# A nanobody against a Gemmatimonadota LuxR family regulator

The target was a LuxR family transcriptional regulator from unclassified Gemmatimonadota, and the binder was a nanobody of 121 residues. All structures and effects on binding described here came from computational prediction, with no laboratory measurement.

Target sequence: MDRKAAIRQYKETPRTMGVAVLRNARNGKAFVFAGRDISSLINRNQAQLRLKGHSNRVLQEEWNTMGQECFTFEVVDTLTPPADAPAYDPTEDLKALEALWMEKLAPYEPAGYHRPPRIRG

Starting design: QVQLVESGGGSVQAGGSLRLSCAASGYTSSPDAPAWFRQAPGKGDERVAVILGRYGRINYADSVKGRFTISQDNAKNTVYLQMNSLKPEDTALYYCASITRRPDNGYLFNWGQGTQVTVSS

The two are predicted to dock like this:
């Protein structure tokens, strides 16, 4: 597929809101993230890692030393906007879904790439 | 402390129906984002259904849309999952989860231990 055809297909594809997980298959560590365009956010995270500009320092170091082939991205959840609610703001719903997956996966240091929360209960 | 207890699992033929219940007990009010997850052999956890916060928005995994319905009865502090047109691929441990918003804008999570659903061909 040439570059112009790939760009045209991307622009025509509906945007999907959701939650994704980056996993290091070598050690099992995970990095959870969510957004209003999850495919674009996956691409942005991958580009940042390839350019050595990702904001998560431990993840960037492991990407650099272990190699990109150890890492996988997976969309684990999606959020479908309501059909007839143009005033719908997905911010709170996305935060809740992300929090649910953060709790389920517990991707905190040292077992994951996120800093642990300071207050649990 | 909130405790979540699932019931209604069992064995059914493909095409059959089951209704799962998730009863909450303890000192808390209705959950802020009640959800159903499932864990099948050889697959990671999947979020099956959720009722999201402020708008009461219902979201389903694509694999169950049109077949499963989540609902809640606030008077009984119970969340339901009606599962119709069951397929062998729906075989899994089904468990409920909830999020409660804390006064410090954090979250308190509650998880059930799960109920097994087995769908035979």
């Amino acid at each position: 597929m040439d570059r112009k055809a790939a760009i045209r297909q991307y622009k025509e594809t509906p945007r999907t809101m959701g939650v994704a997980v980056l996993r290091n298959a070598r050690n099992g560590k995970a990095f959870v993230f969510a957004g209003r365009d999850i495919s674009s956010l996956i691409n942005r995270n991958q580009a940042q890692l390839r350019l050595k500009g990702h904001s998560n320092r431990v993840l960037q170091e492991e990407w650099n030393t272990m190699g990109q082939e150890c890492f996988t991205f997976e969309v684990v959840d999606t959020l479908t906007p309501p059909a007839d609610a143009p005033a719908y703001d997905p911010t709170e719903d996305l935060k809740a879904l992300e929090a649910l997956w953060m709790e389920k996966l517990a991707p905190y240091e040292p077992a994951g790439y996120h800093r642990p929360p300071r207050i649990r209960g | 402390q909130v405790q979540l207890v699932e019931s209604g699992g069992g064995s059914v033929q493909a095409g059959g129906s089951l209704r799962l219940s998730c009863a909450a007990s303890g000192y808390t009010s209705s959950p802020d984002a009640p959800a159903w997850f499932r864990q099948a052999p050889g697959k990671g956890d999947e979020r099956v259904a959720v009722i999201l916060g402020r708008y009461g928005r219902i979201n389903y995994a694509d694999s169950v849309k049109g077949r499963f319905t989540i609902s809640q009865d606030n008077a009984k502090n119970t969340v339901y999952l009606q599962m119709n047109s069951l397929k062998p691929e729906d075989t899994a441990l089904y468990y409920c989860a909830s999020i409660t918003r804390r006064p410090d804008n954090g979250y308190l999570f509650n998880w059930g231990q799960g109920t097994q659903v087995t769908v035979s061909s």

Residues are numbered sequentially along each chain, without an antibody numbering scheme. The starting design lay against a target helix and the strand and loop preceding it. In CDR2, L52 met target D93 and L97, Y55 and R57 leaned on target Y88, and N59 hydrogen-bonded to the backbone of target T80. In CDR3, I99, Y107 and F109 together covered target A99, L100 and E103. Framework residues F37 and W111 flanked target L100, while D45 and R47 formed salt bridges with target K104 and D77, respectively. Each new design was made from the best so far, the incumbent, and compared with it.

1. The N59W/Y107M design was set against the starting sequence, and its predicted binding was judged far worse. N59 had touched target L79 and bonded to the T80 backbone, while Y107 had rested on target A99. The variant could not be placed reliably on the target, so its contacts were unknown. A bulky indole may have fitted poorly beside the backbone, but the two substitutions could not be separated.

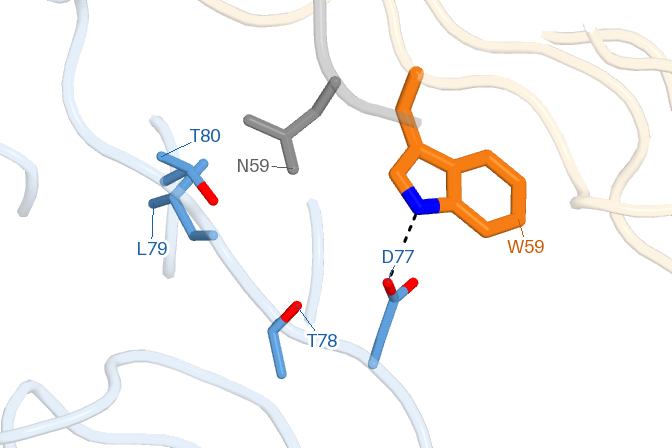
N59W beside target D77, T78, L79 and T80, with the old side chain gray, the new one orange and the target's residues blue. Only one of the repeated predictions is pictured each time, with dashes for its possible hydrogen bonds; the text follows the consensus of the predictions, so the two can differ.

2. For N59D/I99L, predicted binding was lower. D59 kept the contact with target L79 and the backbone hydrogen bond. Binder L99 reached target A96 and A99 as well as L100, although binder W111 lost touch with that leucine. One possible cost was the new negative charge, since a carboxylate is harder to strip of water than an amide.

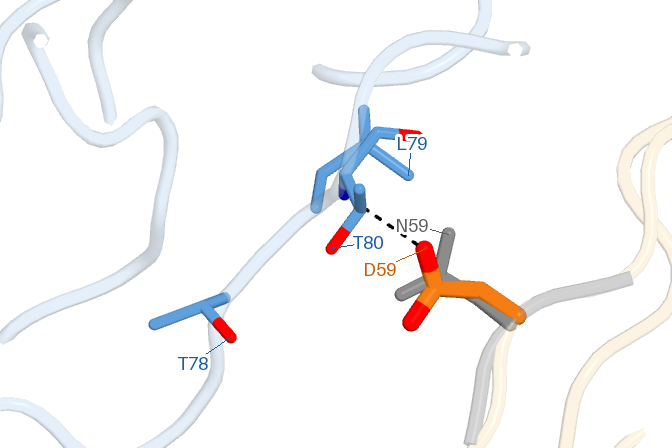
N59D beside target T78, L79 and T80.

3. L52Q/R57Y rendered the binder less potent in the prediction. Q52 kept target D93 but exchanged L97 for L79, and Y57 added target A85 to the arginine's contacts with P82 and Y88. A polar amide was plausibly a poor partner for the target's leucines, though the tyrosine may have shared the blame.

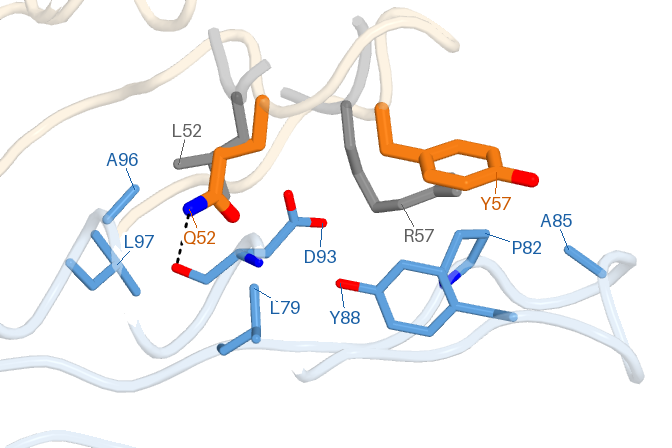
R57Y and L52Q among target L79, P82, A85, Y88, D93 and L97.

4. The binder was altered by T28Q/S29G/L52F, and its modelled grip tightened. Neither CDR1 position made lasting contact before or after. F52 retained target D93 and L97 and extended to L79 and A96, while binder W111 slipped off target L100. The larger ring probably helped by spanning nonpolar surface between loop and helix, although an indirect CDR1 effect remained possible. All three substitutions were carried forward.

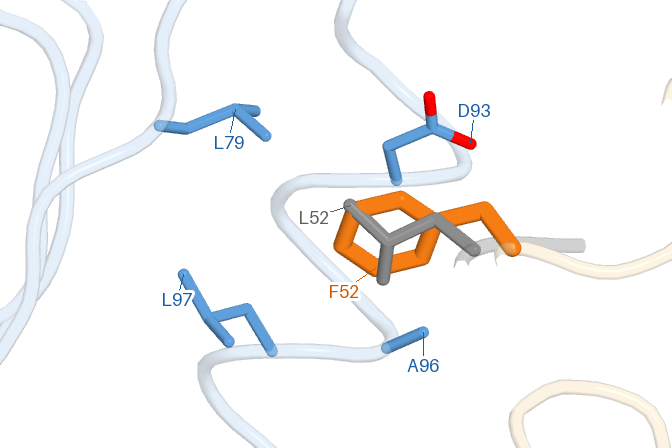
L52F among target L79, D93, A96 and L97.

5. With G53T/R57L, predicted binding went up. Position 53 had no stable contact in either form. In the incumbent, R57 had lain against target P82 and Y88 and formed a salt bridge with D93. Leucine gave up that bridge and settled against target P81, P82 and Y88, a cluster of rings likely to suit a compact hydrocarbon. Binder R54, Y55 and Y107 picked up target E92, Y88 and A96, respectively, while other contacts lapsed, including that of F52 with target A96. The pair entered the incumbent together, their separate contributions unresolved.

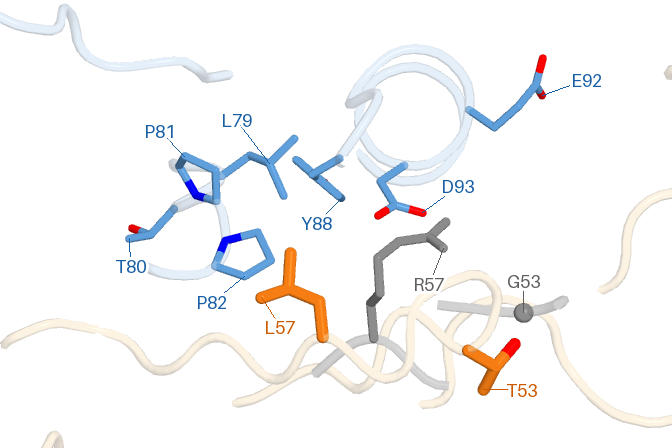
R57L and G53T with target P81, P82, Y88, E92 and D93.

6. The L57M/N59D design was compared with the incumbent, and its computed binding was worse. M57 traded target P81 for L79. D59 kept the hydrogen bond to the target T80 backbone but shifted its packing from T80 to L79. Aspartate had also accompanied the loss in design 2, suggesting a preference for the neutral amide, though neither design isolated it.

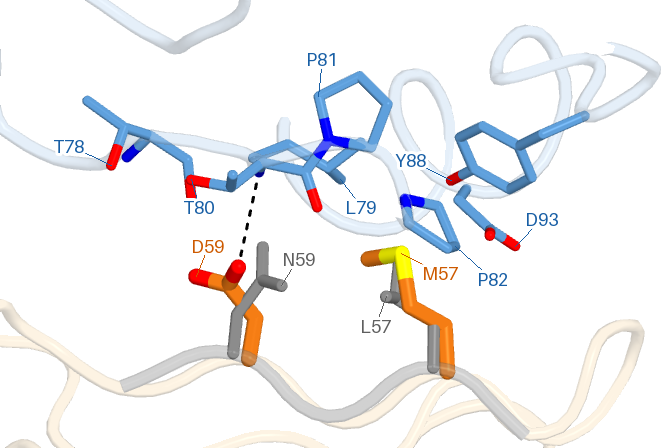
L57M and N59D beside target L79, T80, P81, P82 and Y88.

7. For F52V/F109R, expected binding was much lower. V52 touched only target D93, having lost L79 and L97. R109 stayed against target E103 but abandoned A99 and L100, and binder W111 also lost target L100. Both substitutions removed an aromatic ring from a nonpolar patch, and placing a positive charge near the glutamate apparently could not compensate.

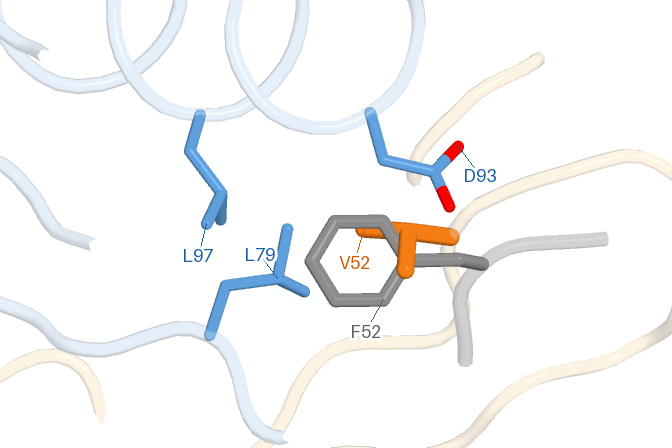
F52V with target L79, D93 and L97.

8. L57R/Y107I/F109L rendered the binder far less potent in the model. R57 held only target P82, I107 no longer reached target A96 or A99, and L109 kept only target E103. Binder F52 also parted from target L97. Packing thus thinned on both loop and helix, and the CDR3 changes suggested that hydrophobicity was insufficient without the reach of an aromatic ring.

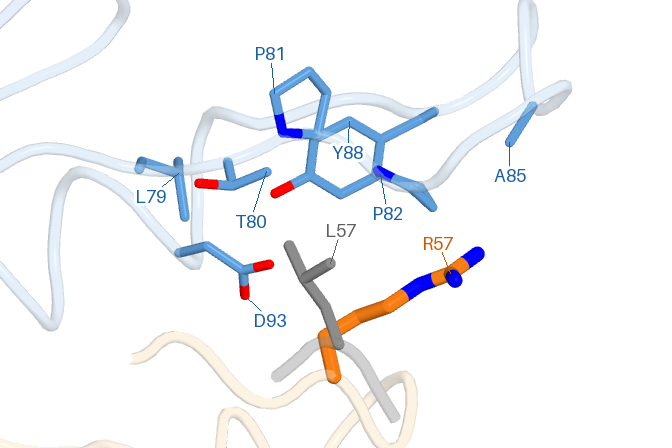
L57R beside target P81, P82, Y88 and D93.

9. The binder was altered by F52I/R54N/Y107F, and its predicted grip loosened greatly. Like valine, I52 lost target L79 and L97. N54 left target E92 and only grazed D93, removing a positive charge from an acidic neighborhood. F107 kept target A96 and A99 and added K95, so the CDR2 substitutions seemed the likelier cause.

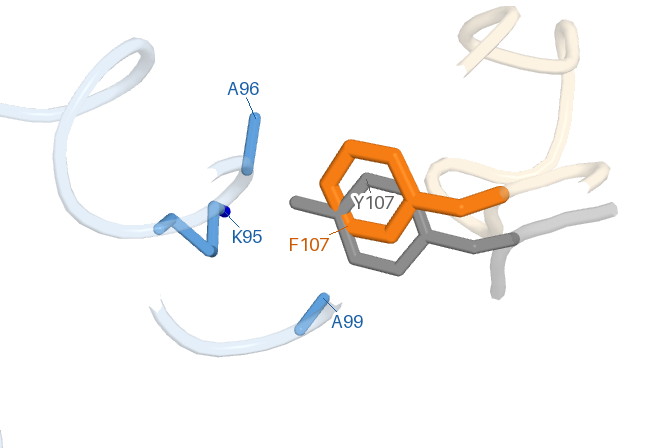
Y107F against target K95, A96 and A99.

10. With P31L/T53S/L57S, computed binding went down. Positions 31 and 53 had no persistent target contact before or after. S57 retained target P82 but lost P81 and Y88, consistent with serine being too small and polar to cover those rings.

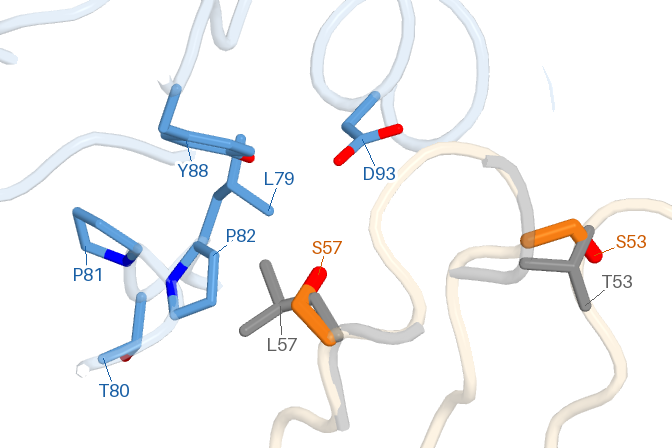
L57S and T53S with target P81, P82, Y88 and D93.

11. The F52M/I99M design was weighed against the incumbent, and its predicted binding was about equivalent. M52 preserved the ring's contacts with target L79, D93 and L97, suggesting that nonpolar reach mattered more here than aromaticity. M99 kept target A96 but lost L100, while binder L57 and N59 gained target L79. Neither substitution was retained.

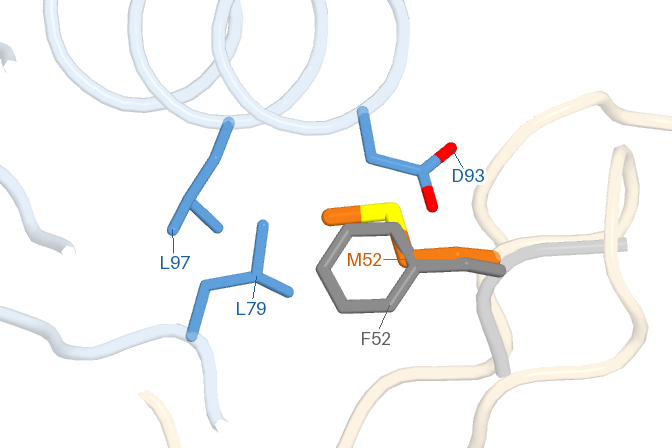
F52M with target L79, D93 and L97.

12. For F52I/Y107A, modelled binding was far lower. F52 had spanned target L79, D93 and L97, and Y107 had covered target A96 and A99. No dependable arrangement of the new complex emerged, so a loss of packing at both sites could only be inferred from the smaller side chains.

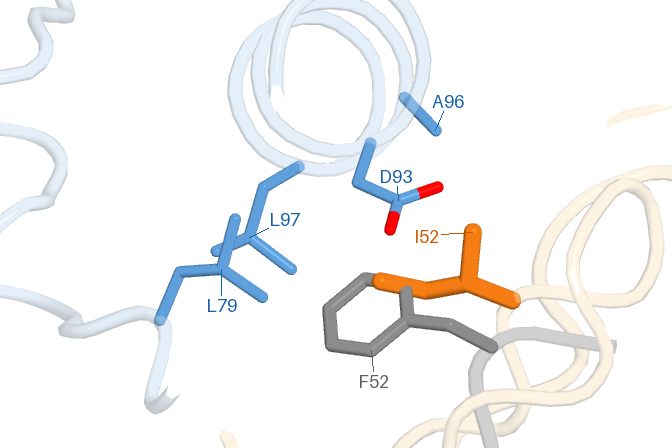
F52I with target L79, D93, A96 and L97.

13. Y55H/R101S/R102W left the binder's predicted potency about the same. H55 stayed on target Y88 and exchanged a hydrogen bond to the D89 backbone for one to D93. Binder R101 and R102 had sat near like charges, target K95 and R120; S101 made no stable contact, and W102 merely brushed R120. Any relief of repulsion may have been offset as binder Y107 and W111 lost target A96 and L100, respectively. The incumbent stood.

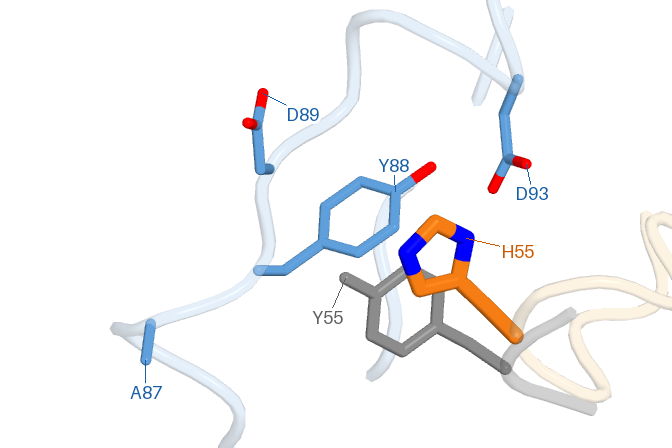
Y55H beside target A87, Y88, D89 and D93.

14. The binder was altered by P34N/I99V, and its computed grip tightened. Neither proline nor asparagine at position 34 engaged the target steadily. V99 kept target L100 but released A96, which binder Y107 also lost. The contacts did not explain the gain, which might have arisen within the nanobody's own loops. Both substitutions passed into the incumbent.

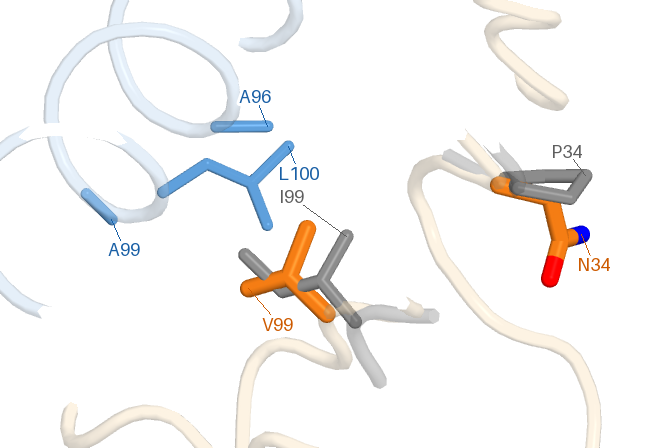
I99V and P34N with target A96, A99 and L100.

15. With R54Y/S98L, predicted binding went down. Y54 lost target E92 and only skimmed D93, and L98 lost the serine's faint contact with target L100. Binder L57 also withdrew from target P81, although F37 and Y107 gained packing on the helix. As in design 9, removing arginine near acidic target residues may have cost electrostatic attraction.

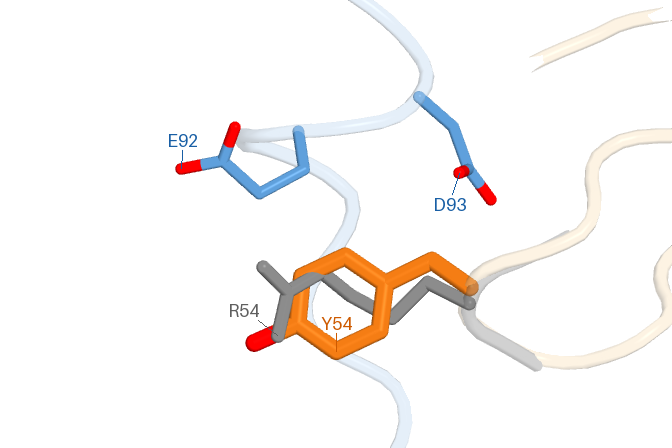
R54Y near target E92 and D93.

Design 14 was the best overall. It carried T28Q/S29G/P34N/L52F/G53T/R57L/I99V and was predicted to bind far better than the starting design, through a confidently modelled interface.

Final design: QVQLVESGGGSVQAGGSLRLSCAASGYQGSPDANAWFRQAPGKGDERVAVIFTRYGLINYADSVKGRFTISQDNAKNTVYLQMNSLKPEDTALYYCASVTRRPDNGYLFNWGQGTQVTVSS

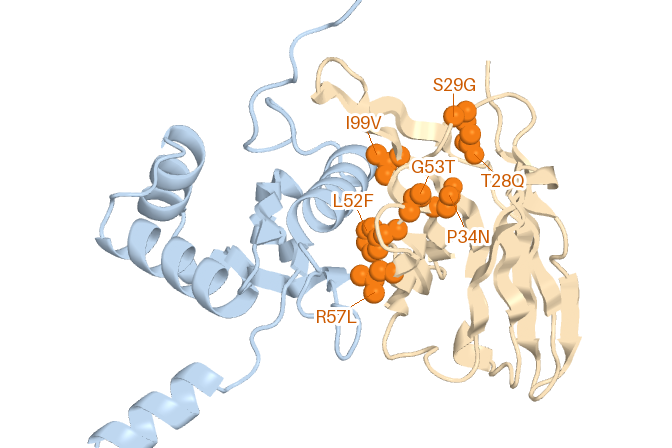
The final complex, with the target pale blue, the binder pale orange and the side chains that differ from the start as orange spheres.

For this target, the predictions favored nonpolar coverage of both loop and helix, although every preference was inferred from combined substitutions. Binder position 52 was best served by a hydrophobic side chain long enough to span target L79 and L97, either phenylalanine or apparently methionine. Leucine at 57 suited target P81, P82 and Y88, and neutral N59 suited the target T80 backbone. On the helix, the favored arrangement was compact V99 against target L100, with aromatic Y107 and F109 over target A99, L100 and E103.

Polar contacts surrounded this packing in the final model. Binder R54 lay against target E92, Y55 bonded to the target D89 backbone, and D45, R47, R101 and D104 formed salt bridges with target K104, D77, E92 and R120, respectively. Binder positions 55, 101 and 102 tolerated joint replacement, whereas the framework contacts, including F37, Y95 and W111, were never substituted. The predictions disfavored designs with β-branched or polar residues at 52, charged or polar residues at 57, aspartate or tryptophan at 59, no arginine at 54, or no aromatic ring at 107 or 109.